Researcher: The target is the TrpR-like protein YerC/YecD from the Terrabacteria group, possibly just one domain of it.

Target sequence: MPYRSKFATKDIEKLFETIIQLDTVGECYRFFEDVCTINEVQDMAQRLKVAHMLQEKHSYQDIVNETKASTATISRVAKSLTYGAEGYHLVFKKMEKLKK

Starting minibinder: SSLEKKIEEVFQELYNAFEKYEVPEKTQKEYEKQFRDMINFFIKLVKGEKDVSKDVREKMLKELFDAAVDIYVEEIKEAKAAAQ

Here is the predicted structure of the unmutated complex.
Amino acid sequence: MPYRSKFATKDIEKLFETIIQLDTVGECYRFFEDVCTINEVQDMAQRLKVAHMLQEKHSYQDIVNETKASTATISRVAKSLTYGAEGYHLVFKKMEKLKK
Amino acid sequence: SSLEKKIEEVFQELYNAFEKYEVPEKTQKEYEKQFRDMINFFIKLVKGEKDVSKDVREKMLKELFDAAVDIYVEEIKEAKAAAQ
């Protein structure tokens, strides 16, 4: 079943339609640098790394040392992994397919 | 123990929010289950810590529990505001 967000809008769907047209890391850097602050991009990257390390059963201290994430960030990411939209699980599954 | 007192404290904070924001009973049961699962998740996460004392582990857990209950209280507040 396709995922349907409770918060979908025409503008948000247009944003995601645009994002999925990005083909390279370089294109992503260009787009997100124009749309986001550097802190916003860094926060997203941090959350992704926290989620990955939690899923791979890294220790709490290792996660803090590697990511510098706050306890608030770690708790929020843990909640999203457990009771979220499964977005992290989706991406990690796709990333496993890209490993060679 | 000090950790047991903390767990009681954060659950009381959650229950206080249920009362303050008039959370429906069905939703209270859902949040309580989620929060209990989060508590257990963090205990397992920190239990794997190597080369740290019991006191350090308890401090880590207390910080995580505080962050967790704050997340749920904020969600409860937002839900009440949206219903008005």

Modeller: All structures and changes in binding here are predictions, not measurements.

Researcher: Would the binder mutations Q34Y and E49I likely compromise its hold on the target?

Modeller: Yes, the predicted loss is large. In the parent sequence, our best design so far, Q34 in helix 2 rests against target Y83, while loop residue E49 hydrogen-bonds to the backbone of target Y60 and Q61. Isoleucine's side chain cannot make those bonds, but this candidate has no reliable pose, and either mutation could be responsible.

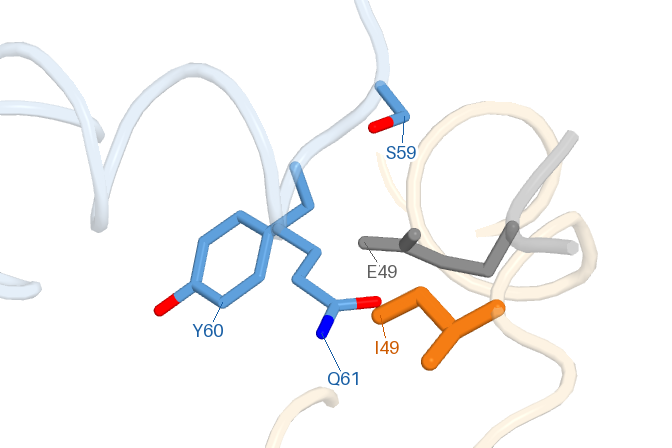
Binder E49I, with the old side chain gray, the new one orange, and target S59, Y60 and Q61 blue. In every panel, a dashed line is a polar contact in that particular model; the discussion ignores those that don't recur across predictions.

Researcher: Could you say whether Y72E is favourable for binding?

Modeller: It is predicted to be neutral, so Y72 stays. This helix 3 position trades packing against target K79 for a salt bridge to it, apparently an even exchange.

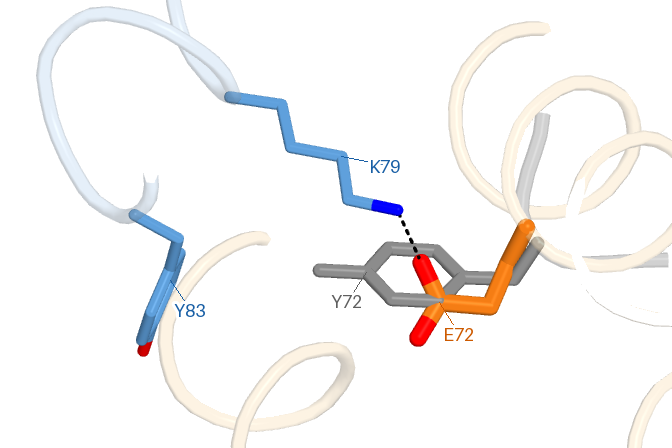
Binder Y72E with target K79 and Y83.

Researcher: Do L45T and E49D together improve or worsen binding?

Modeller: They worsen predicted binding. L45 in helix 2 lies against target L54 and Y60, whereas the smaller, polar threonine reaches only Y60. In this candidate, D49 also loses the backbone bonds and merely grazes target S59 and Q61. Lost hydrophobic packing may matter, but neither mutation is isolated.

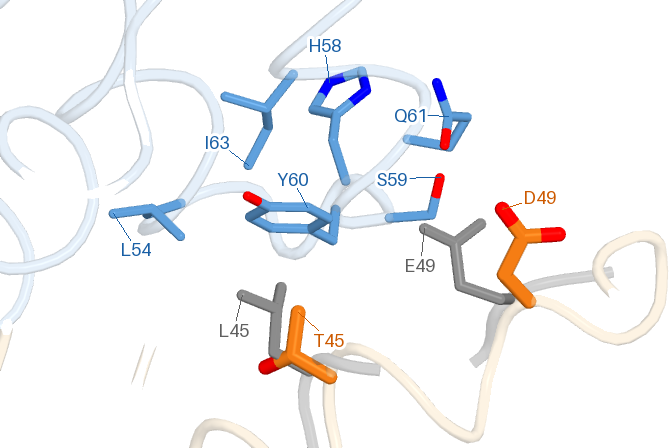
Binder L45T and E49D with target L54, S59, Y60 and Q61.

Researcher: Would E49Y likely weaken the binder's hold?

Modeller: Yes, a weaker hold is expected. Tyrosine still touches target Y60 and Q61 but does not bond to their backbone. Binder D51 gains a hydrogen bond to target Q61, seemingly too little compensation, and binder F41 loses contact with target A78.

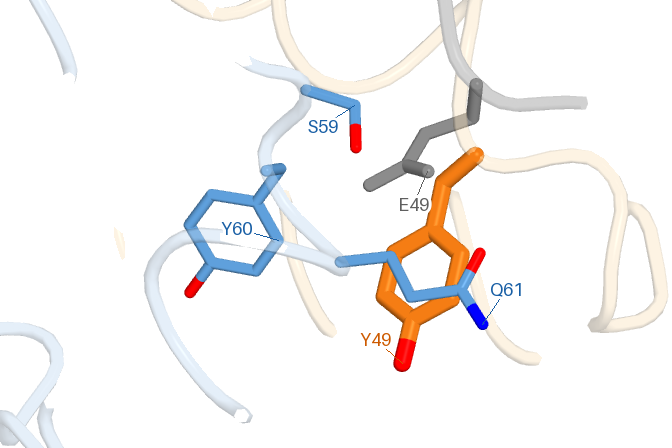
Binder E49Y with target S59, Y60 and Q61.

Researcher: Is M60F with Y72H a favourable change?

Modeller: Neither favourable nor harmful in the prediction, so neither is kept. Both sit in helix 3, where phenylalanine takes over methionine's contact with target Y60, and histidine lies against target K79 as tyrosine does.

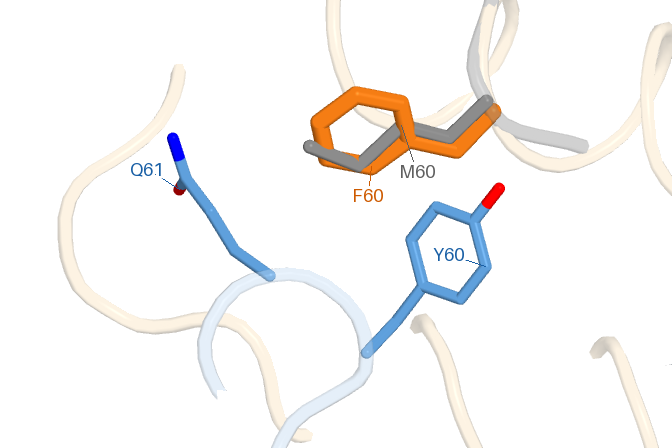
Binder M60F with target Y60 and Q61.

Researcher: Can you tell me whether M60Y improves or worsens binding?

Modeller: Neither; computed binding is about the same, and M60 stays. The new tyrosine also leans on target Y60, suggesting that several bulky side chains can supply this contact.

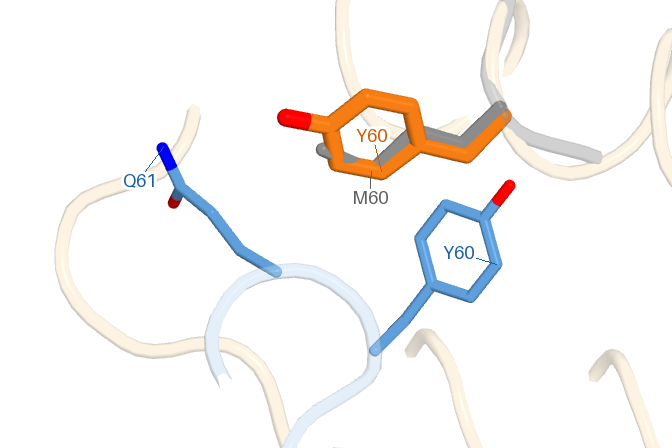
Binder M60Y with target Y60 and Q61.

Researcher: Would Q34E with E49F likely compromise the hold?

Modeller: Yes, the modelled hold weakens. Phenylalanine lacks the carboxylate that bonds to the target backbone, a plausible cause. This candidate cannot be placed with confidence, though, so whether E34 still meets target Y83 is unknown.

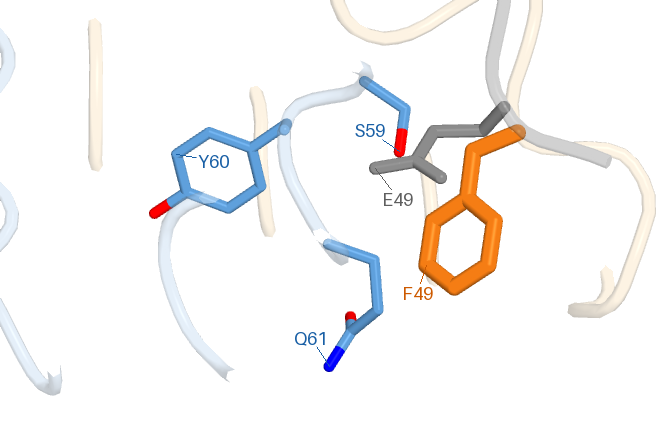
Binder E49F with target S59, Y60 and Q61.

Researcher: Could you say whether I71V is favourable?

Modeller: It is predicted to be neutral and is not adopted. In helix 3, valine touches target S75, R76 and K79 just as isoleucine does, so the extra carbon seems dispensable.

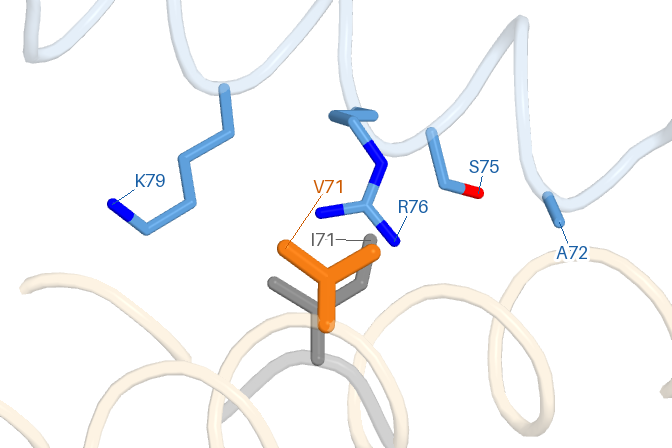
Binder I71V with target A72, S75, R76 and K79.

Researcher: Does E49F alone improve or worsen binding?

Modeller: It worsens predicted binding, again without a trustworthy pose, so it needs no help from Q34E to do harm. Together with E49Y, this suggests that a ring is a poor substitute for a carboxylate beside the backbone of target Y60 and Q61.

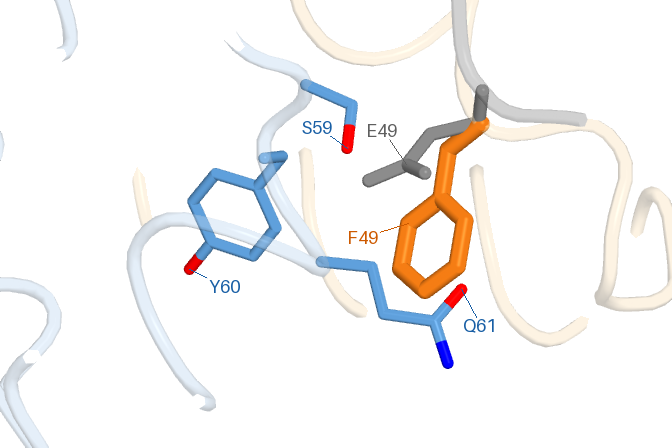
Binder E49F beside target S59, Y60 and Q61.

Researcher: Would I71T likely loosen the hold?

Modeller: Unlikely; the hold is predicted to tighten, and this candidate becomes the parent sequence. Threonine keeps the contacts with target R76 and K79 and now hydrogen-bonds to target S75. Binder A67 and A68 also gain backbone hydrogen bonds with that serine. Since the similarly sized valine is neutral, the hydroxyl probably makes the difference.

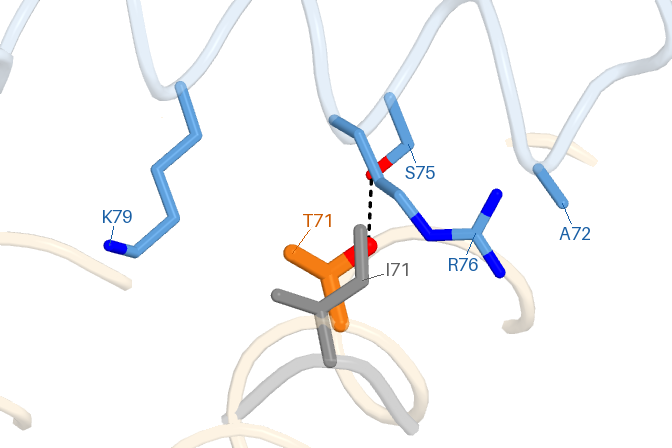
Binder I71T with target A72, S75, R76 and K79.

Researcher: Is L64M favourable in this parent sequence?

Modeller: No, it is predicted to be strongly unfavourable. L64 in helix 3 sits against target Y60; methionine keeps that contact and adds target T71. Elsewhere, contacts with target S59 appear, but binder F42 loses target A78, E49 stops packing against target Y60, and A67 loses its bond with target S75. The longer, flexible side chain may shift how the binder sits.

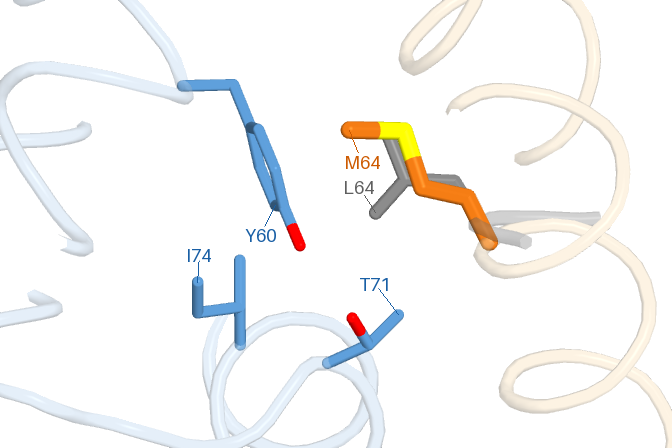
Binder L64M with target Y60, T71 and I74.

Researcher: Do D37W and M38E improve or worsen binding?

Modeller: They greatly worsen computed binding. In helix 2, tryptophan spreads over target A78, T82 and Y83 but gives up D37's hydrogen bond to Y83. Glutamate swaps M38's packing against target A78 and K79 for a bond to target S75, which loses its bonds with binder A67 and A68. A charge in a packed site may be costly, though either mutation could be at fault.

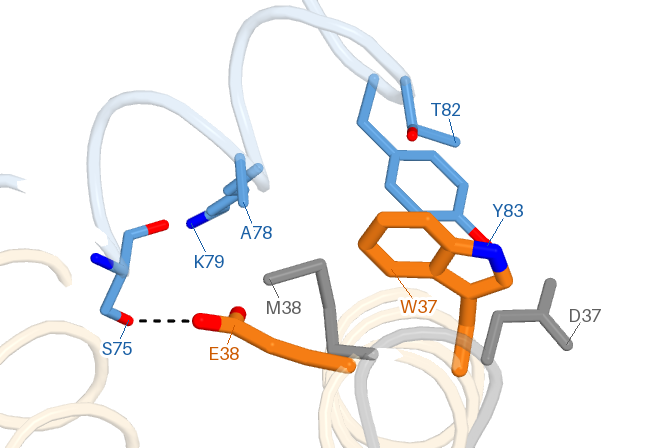
Binder D37W and M38E with target S75, A78, K79, T82 and Y83.

Researcher: Would E49D with E74D likely compromise the hold?

Modeller: Unlikely; the modelled hold tightens, and both join the parent sequence. D49 keeps the backbone bonds to target Y60 and Q61 and adds a hydrogen bond to target S59. Binder V46 now meets target Y60, and binder M60 meets target Q61. Position 74, in helix 3, only brushes target R76 either way.

The contacts point to D49, but it is not isolated. Its different showing alongside L45T hints that it needs L45's packing, although that candidate also lacks I71T and E74D.

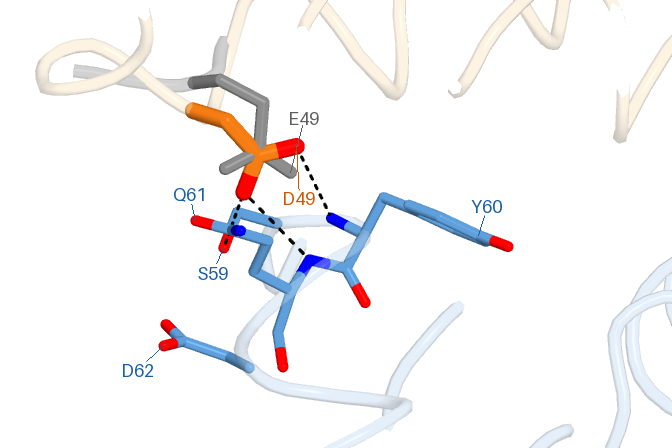
Binder E49D with target S59, Y60, Q61 and D62.

Researcher: Could you say whether Q34E alone is favourable?

Modeller: It is expected to be neutral, so Q34 stays. Glutamate rests on target Y83 as glutamine does, and its charge finds no partner on the target. Binder M38 also reaches Y83, without evident benefit.

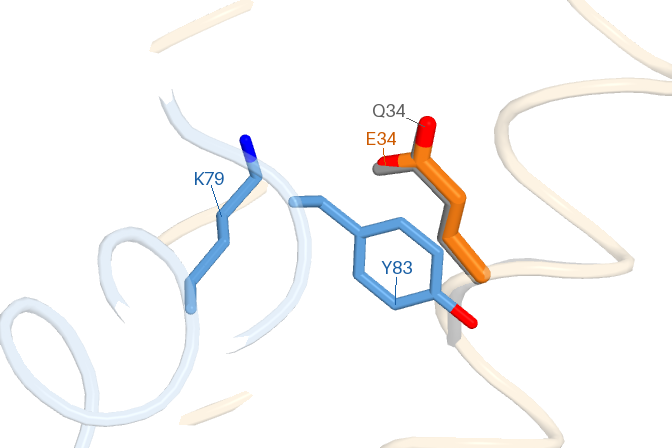
Binder Q34E with target K79 and Y83.

Researcher: Does G48K improve or worsen binding?

Modeller: Neither; the prediction looks neutral, and G48 stays. This helix 2 glycine hardly reaches target S59, while lysine lies against target K57 and S59 and bonds to the K57 backbone. The contacts do not explain why this brings no gain.

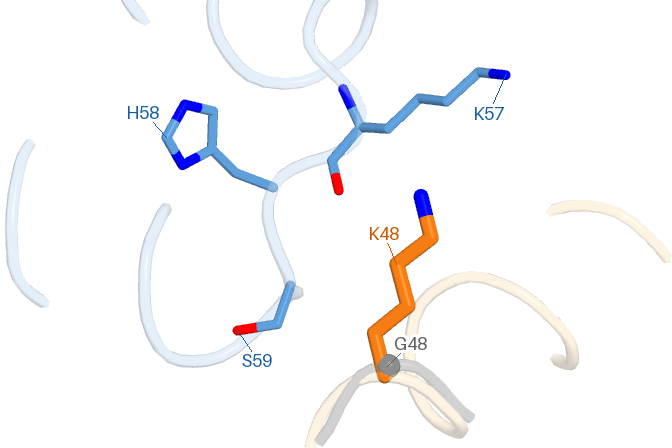
Binder G48K with target K57, H58 and S59.

Researcher: Would Q34E and G48K together likely weaken the hold?

Modeller: Unlikely; the predicted hold stays about the same, and the parent sequence stands. Each repeats the contacts it makes alone, E34 with target Y83 and K48 with target K57 and S59, with no sign of cooperation.

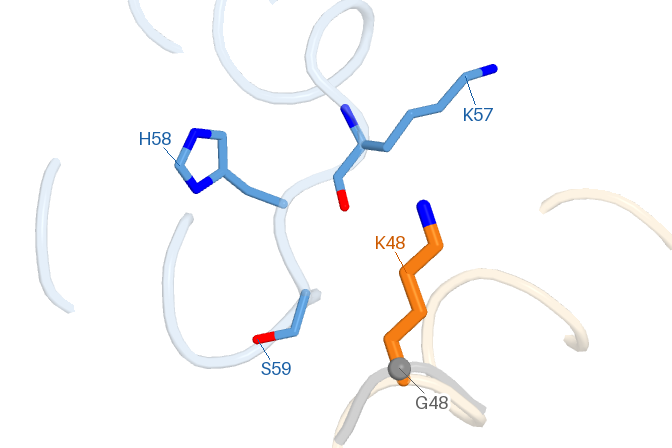
Binder G48K beside target K57, H58 and S59.

Researcher: Is A68L a favourable mutation?

Modeller: It is computed to be neutral and is not kept. In helix 3, leucine retains the backbone bond with target S75 and adds packing against target K79, while binder M38 reaches target T82 and Y83. However, D49 lets go of target Y60, and A67 loses its bond with target S75, so gains and losses may cancel.

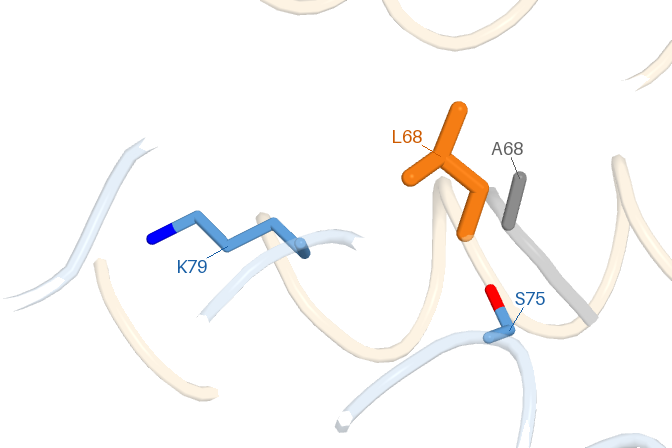
Binder A68L with target S75 and K79.

Researcher: Which candidate is best overall?

Modeller: The one carrying E49D, I71T and E74D. Its predicted binding is far better than the starting design's, and its interface is modelled with confidence.

Final sequence: SSLEKKIEEVFQELYNAFEKYEVPEKTQKEYEKQFRDMINFFIKLVKGDKDVSKDVREKMLKELFDAAVDTYVDEIKEAKAAAQ

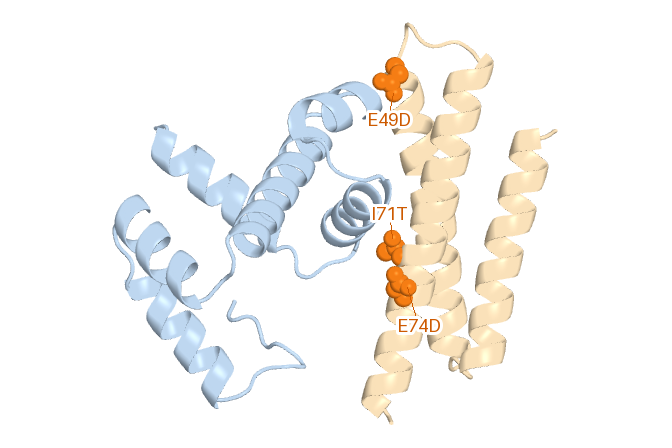
The final complex, with the target pale blue, the binder pale orange, and side chains that differ from the start as orange spheres.

Researcher: What does this target want from a binder?

Modeller: The predictions favour hydrophobic packing flanked by hydrogen bonds. Binder M38, F41, F42, L45, V46, M60 and L64 cover the surface around target L54, Y60 and A78. On one side, position 49 needs a carboxylate for the backbone of target Y60 and Q61, with aspartate doing best in the company of L45, T71 and D74. On the other, position 71 prefers threonine, whose hydroxyl meets target S75. Binder D37 hydrogen-bonds to target Y83, and binder E75 forms a salt bridge with target K79, though neither is tested alone.

Binder positions 34, 48, 60, 68 and 72 accept some substitutions without predicted gain, so extra contact is not enough in itself. Avoid aromatic residues at 49 and methionine at 64, and be wary of Q34Y with E49I, L45T with E49D, and D37W with M38E, each judged as a pair.